Designing a minibinder against an SMI1/KNR4 family protein

The target is an SMI1/KNR4 family protein from Eubacteriales.

Target sequence: MDNIFYDVRNSEIDTLENELHLKIPKELKEFYLFNGYGFLRGNNINRFMDPLSIIDFRLRRNDYDCFKENVEMEMFKEYEFDKLVFFEADAFTYISIGFSNENEGKIYYYDIEIAESLSEFLIRIQNDENYYLERI

Starting binder sequence: MSKKAKKLLREFHKKKREFIKAVIEEMEKEGIPKSDIESGREVFALYEDNLEGNEKIKKAYDDWEKAKEKFFLEKLKQ

The two are predicted to dock like this:
Amino acid sequence: MDNIFYDVRNSEIDTLENELHLKIPKELKEFYLFNGYGFLRGNNINRFMDPLSIIDFRLRRNDYDCFKENVEMEMFKEYEFDKLVFFEADAFTYISIGFSNENEGKIYYYDIEIAESLSEFLIRIQNDENYYLERI
Amino acid sequence: MSKKAKKLLREFHKKKREFIKAVIEEMEKEGIPKSDIESGREVFALYEDNLEGNEKIKKAYDDWEKAKEKFFLEKLKQ
Repeated sequence: MDNIFYDVRNSEIDTLENELHLKIPKELKEFYLFNGYGFLRGNNINRFMDPLSIIDFRLRRNDYDCFKENVEMEMFKEYEFDKLVFFEADAFTYISIGFSNENEGKIYYYDIEIAESLSEFLIRIQNDENYYLERI
Repeated sequence: MSKKAKKLLREFHKKKREFIKAVIEEMEKEGIPKSDIESGREVFALYEDNLEGNEKIKKAYDDWEKAKEKFFLEKLKQ
């Protein structure tokens, strides 16, 4: 029913950036440090992934190692080239944040921009957990 | 993503919502309050644990899986 969040330490963000050899957008880093990771209220999964899960998803490790055997998830990699998956909206529904110069901080579902910023995404997804379907 | 792929992606999400709705309705008939069903992850687990033999829900699940497959096959062409 209510949001359920757990703390994120700065060292976990440092590990994320070091393991992936990238710098996450400032707004996402601030979100994790102030709010943590966890679940937004709703009928969907609505999970802000913890830093370790973000690493594991991108590198197809641990809980996500089985994705190597899933052709759909292997084909999904083309959308991860310049974007970092950080939010699991529902089954097989992964939301990402741009980290390249051209798309930094923008929020995507596949290659579809669903918000110009994490702040916009947070407002919209908490108001209507299915809002981004209208953007398809 | 192509227009055809986007259309199939919309259909996938439509079928997902129909499946979720069907599971919630059946659990309510069995006396499980809607407030105890907090996320889509819980809906899917309830299906796996309790409702796989329910023909209406099984059909909704199968329709969802078919829609996913159509979208995936279209993506393969690209």

All structures and binding outcomes here are computed predictions, not laboratory measurements.

1. Q: What follows from H13K+R17E+K75I, in the binder's first and third helices? A: The calculation strongly disfavors this candidate and cannot place it reliably. In the parent, here the starting design, H13 lies against target T93, Y109 and L133 and hydrogen-bonds to Y109. Binder R17 grazes target L133, while binder K75 forms a salt bridge with target E78 and a hydrogen bond with Y79. Any of the replacements could be responsible.

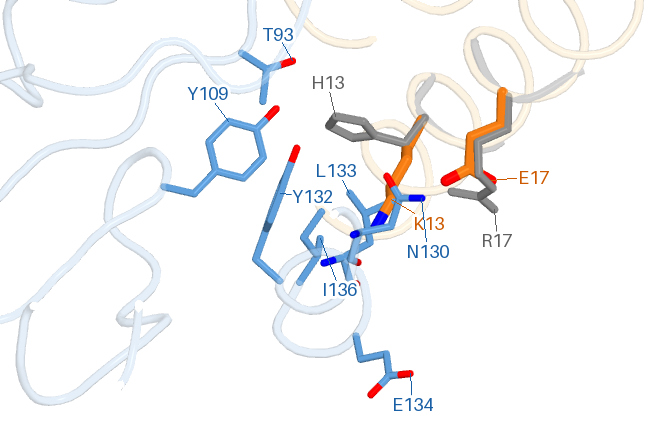
H13K and R17E overlaid on the parent near target T93, Y109 and L133, with old side chains gray, new ones orange and target residues blue. Each close-up shows one of several predicted models, with close polar atoms joined by dashes; some don't hold up in repeat predictions, and the text doesn't count them.

2. Q: How does F71L, in the binder's third helix, fare? A: It is predicted to destabilize the complex. Binder F71 rests against target Y110, whereas the leucine candidate has no dependable placement. Leucine is hydrophobic too, but probably cannot reproduce the fit between two rings.

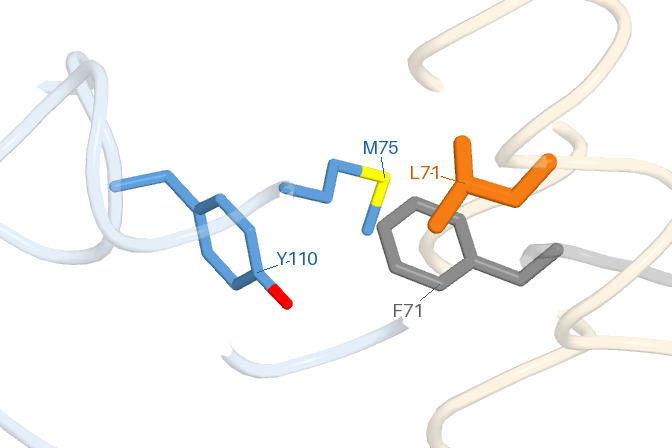
F71L beside target M75 and Y110.

3. Q: What about F71Y at the same position? A: The calculation disfavors it and leaves its docking uncertain. Tyrosine keeps the ring that meets target Y110 in the parent, so aromatic character alone seems insufficient. The added hydroxyl may be poorly accommodated.

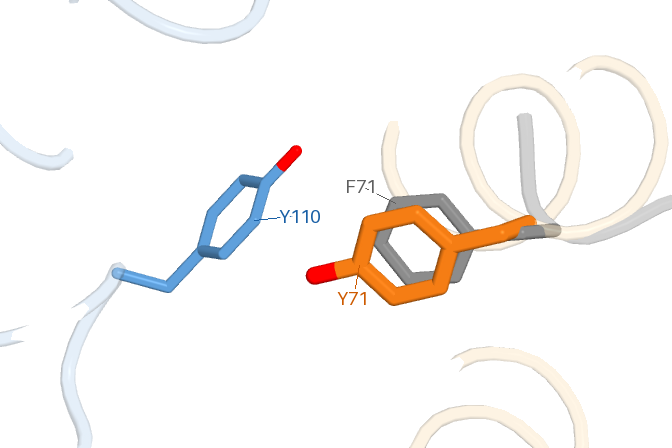
F71Y overlaid on the parent beside target Y110.

4. Q: What does R41K do in the binder's second helix? A: Predicted stability is essentially unchanged, and the parent keeps arginine. Both side chains lie against target F39 and I45, presumably through the hydrocarbon stretch they have in common.

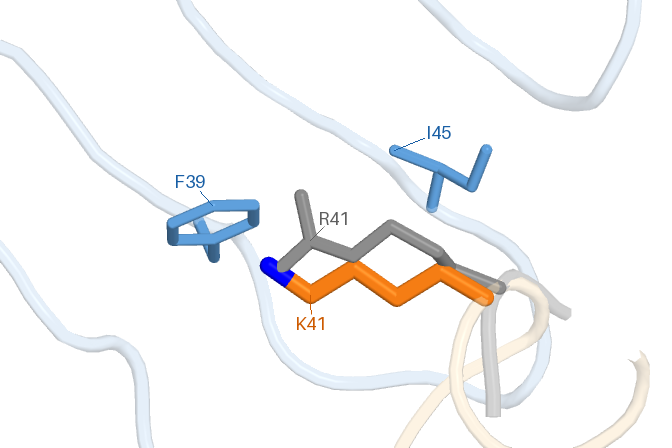
R41K with target F39 and I45.

5. Q: How does the complex respond to L9Q in the binder's first helix? A: A large destabilization is predicted, with no clear binding arrangement. Binder L9 sits among target Y109, Y110 and I136. Burying a polar amide in this largely hydrophobic patch likely costs hydrogen bonds to water without replacing them.

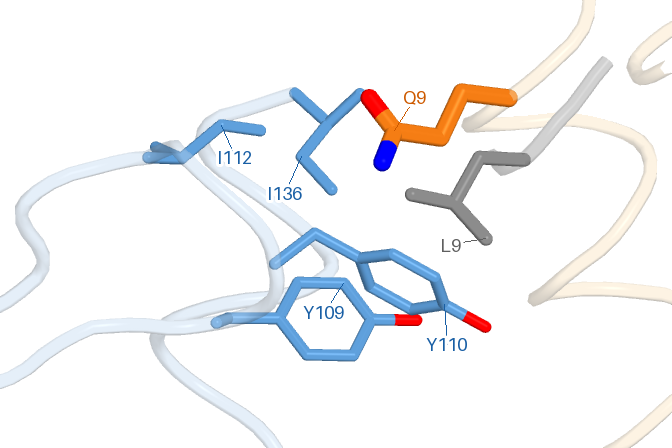
L9Q among target Y109, Y110, I112 and I136.

6. Q: What is the effect of K6V+H13I, both in the binder's first helix? A: The pair is strongly disfavored by the calculation, which finds no reliable fit. In the parent, K6 reaches target I112 and I136, and H13 hydrogen-bonds to target Y109. Valine has less reach and isoleucine cannot make that bond, but their effects cannot be separated.

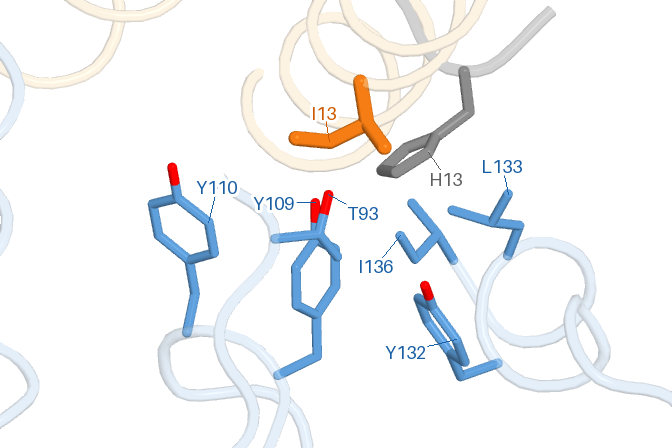
H13I near target T93, Y109 and L133.

7. Q: Where does F71A leave the binder? A: It is disfavored by the calculation, with its position unresolved. Alanine removes the ring that meets target Y110. Together with leucine and tyrosine, this suggests a preference for phenylalanine's particular shape and nonpolar edge.

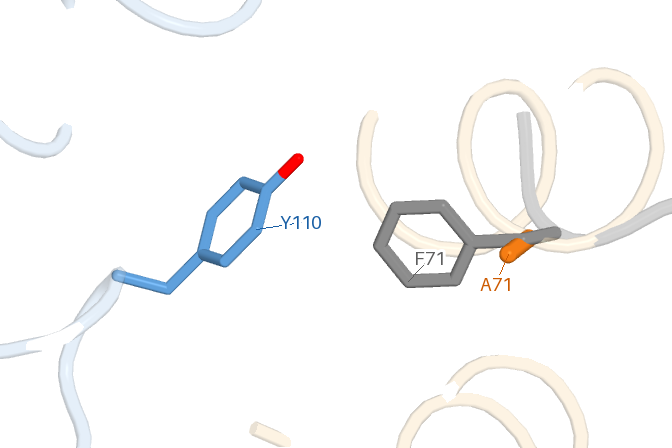
F71A superimposed on the parent next to target Y110.

8. Q: What happens with L9Q+G40P, spanning the binder's first two helices? A: The combination is predicted to destabilize the complex, though less severely than L9Q alone. Besides changing the hydrophobic L9, it removes the backbone NH at binder position 40, where the parent hydrogen-bonds to the backbone of target N43. No trustworthy structure emerges to explain the milder penalty.

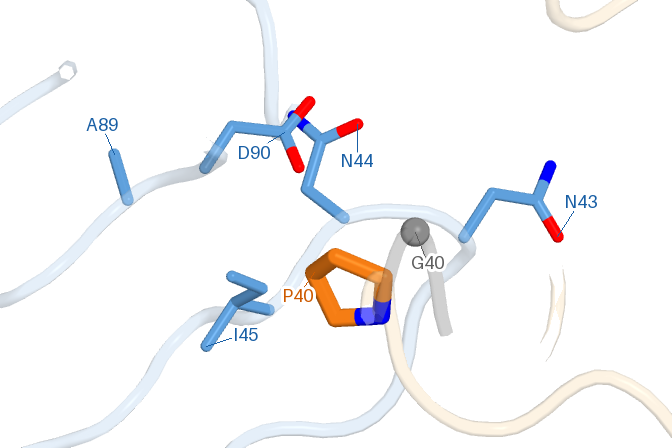
G40P overlaid on the parent near target N43, I45 and D90.

9. Q: What comes of F44D in the binder's second helix? A: The calculation favors it, and it becomes the parent. Binder F44 has no persistent target contact, but D44 meets target F92 as the binder shifts. Binder K16 gives up its salt bridge with target D90 to lie against F92 and bond to its backbone, and binder M1 gains packing with target D111. Binder G40 and R41 lose target N43 and I45, respectively. Aspartate is an unlikely partner for a phenyl ring, so the benefit may come from the repositioning.

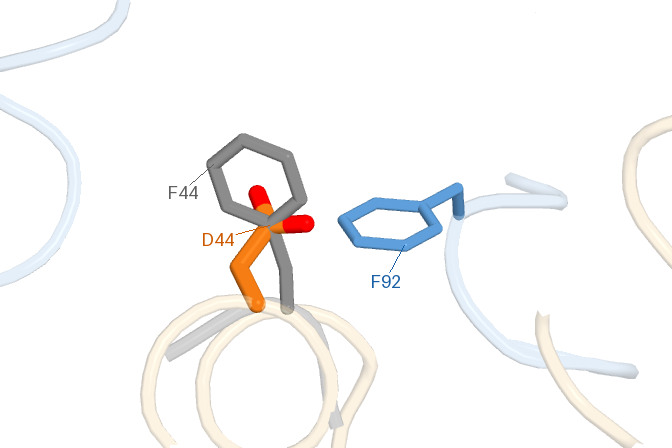
F44D beside target F92, with the old binder laid onto the new arrangement.

10. Q: How does R10F+H13M+K75D compare with this parent? A: It is predicted to destabilize the complex greatly, and no placement is convincing. The parent's R10, H13 and K75 hydrogen-bond to the target's I136 backbone, Y109 and Y79, respectively. The replacements probably forfeit such bonds, and aspartate may repel target E78, but no single cause is isolated.

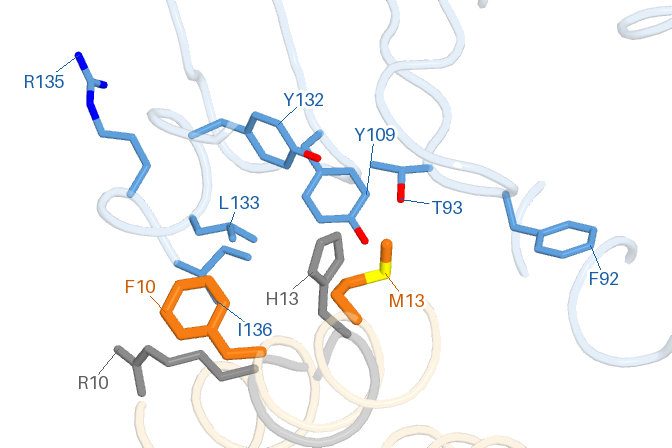
R10F and H13M overlaid on the parent near target T93, Y109, Y132 and I136.

11. Q: What does I20V change in the binder's first helix? A: It is predicted to stabilize the complex and is carried forward. Valine touches target A91 and F92 just as isoleucine does, while binder K16 gains a hydrogen bond to target Y109. A side chain one carbon smaller may let the helix settle more comfortably against this target loop.

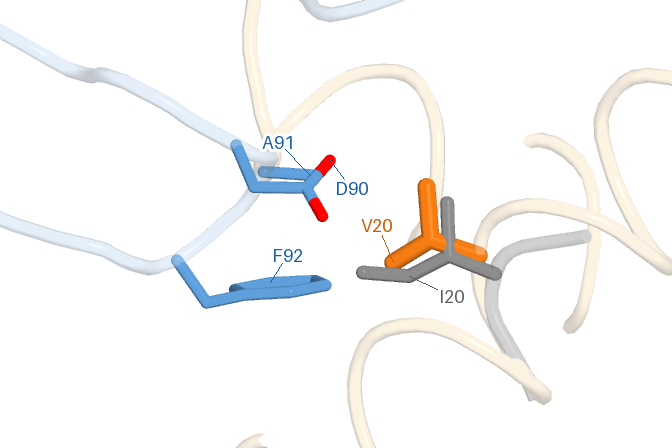
I20V facing target D90, A91 and F92.

12. Q: What is the result of R17K, one turn away on the binder? A: The calculation disfavors it, so arginine stays. In the current parent, R17 forms a salt bridge with target D90. Lysine only brushes target N130 and L133, and binder K16 loses its bond to target Y109. Since the charge is unchanged, arginine's reach and broad guanidinium group appear to matter.

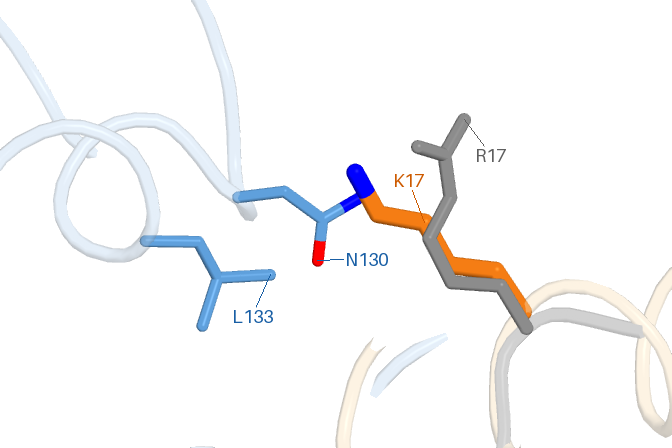
R17K near target N130 and L133, with the old binder laid onto the new arrangement.

13. Q: How does G40I+R41S, in the binder's second helix, turn out? A: A less stable complex is predicted. The parent's G40 backbone bonds to target E88, and its R41 contacts target D63 and Y64, bonding to the D63 backbone. In the shifted candidate, I40 bonds backbone to backbone with target N43 and touches D90, while S41 finds no lasting partner. Binder K16 trades target F92 for D90, and binder H13 loses target Y132. Either replacement could drive this exchange.

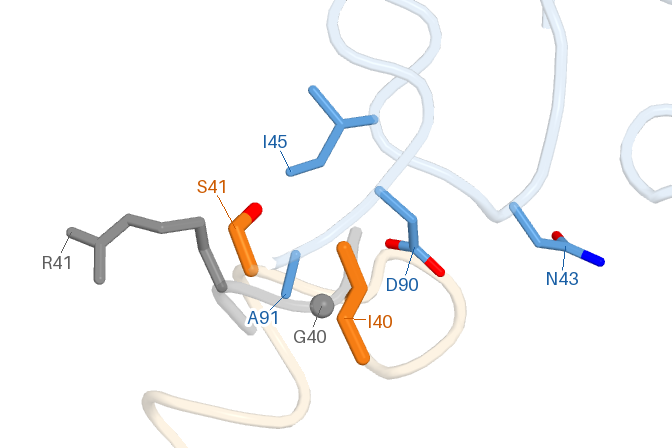
G40I+R41S near target N43, I45 and D90, with the old binder laid onto the new arrangement.

14. Q: What about F12M+K75F, in the binder's first and third helices? A: This candidate is favored by the calculation, and both replacements are kept. Binder position 12 only skims target E72 and Y110 either way. Binder F75 gives up lysine's salt bridge and hydrogen bond to lie against target M75, E78 and Y79, while binder K16 loses its bonds to target F92 and Y109. A ring plausibly suits that methionine and tyrosine surface, although K75F is never tested alone.

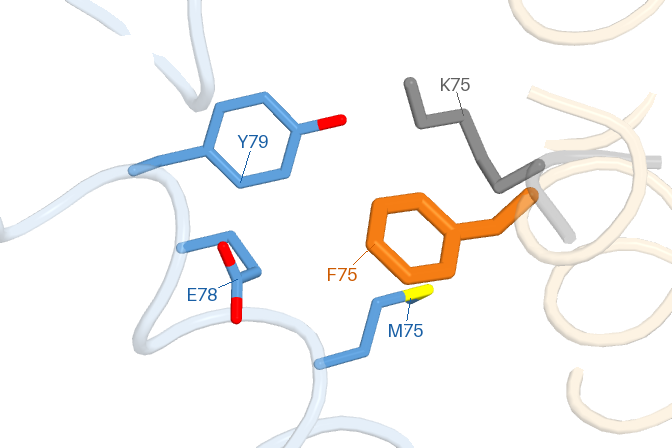
K75F against target M75, E78 and Y79.

15. Q: What follows from K16S+E38N+D62E, in the binder's first helix, a loop and the third helix? A: Together they are predicted to stabilize the complex, giving a new parent. Binder K16 contacts target F92 and bonds to T93, whereas S16 hardly reaches A91 and F92. Binder position 38 stays against target F39, and position 62 remains without a steady contact. Binder F19 now meets target F92, and binder H13 exchanges its bond to target Y109 for bonds to D90 and Y132. Serine may make room for these neighbors, but the credit belongs to the set.

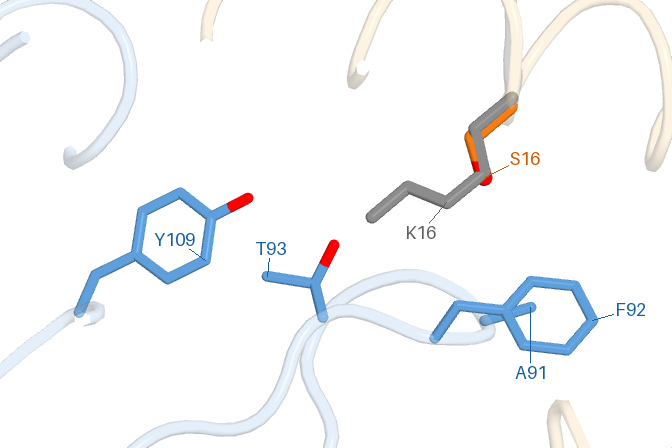
K16S near target A91, F92, T93 and Y109.

16. Q: How does G40K, in the binder's second helix, fare? A: The calculation strongly disfavors it and yields no reliable docking. The parent's G40 backbone hydrogen-bonds to target E88. Such a close approach probably leaves little room for a side chain, consistent with the shift in the isoleucine-containing candidate.

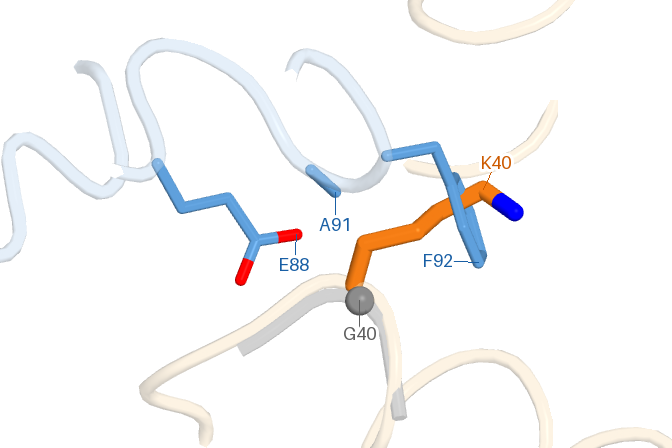
G40K overlaid on the parent near target E88, A91 and F92.

The best design is candidate 15, carrying F12M+K16S+I20V+E38N+F44D+D62E+K75F. The calculation strongly favors it over the start and models its interface with confidence.

Final sequence: MSKKAKKLLREMHKKSREFVKAVIEEMEKEGIPKSDINSGREVDALYEDNLEGNEKIKKAYEDWEKAKEKFFLEFLKQ

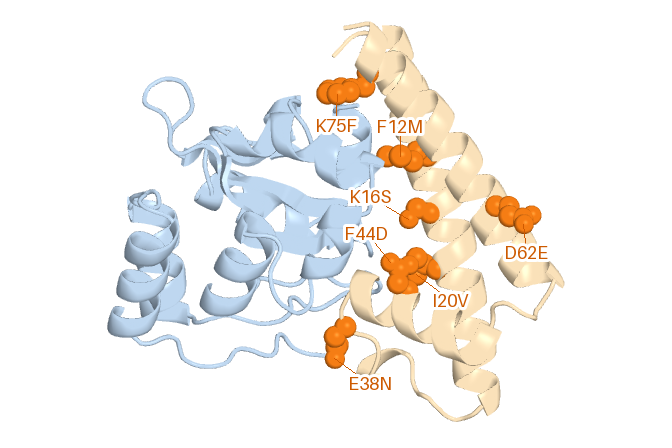
The final complex, with the target pale blue, the binder pale orange and side chains that differ from the start as orange spheres.

The predictions favor a binder that covers three largely hydrophobic areas of this target. Around target Y109, Y110 and I136, they favor leucine at binder position 9, with phenylalanine at 71 against Y110. At target A91 and F92, they prefer valine to isoleucine at binder position 20, and aspartate to phenylalanine at 44. Target M75 is covered by binder F72, F75 and L76, though F75, like the small S16, is supported only in combination.

Polar contacts complete the modelled interface. Binder R17 pairs with target D90, binder H13 bonds to target D90, T93 and Y132, binder R10 bonds to the target's I136 backbone, and binder G40 brings its backbone to target E88. The predictions argue against glutamine at binder position 9, lysine at 17, bulk at 40 and even conservative replacements at 71. Every candidate replacing binder H13 is also strongly disfavored, although each carries other changes.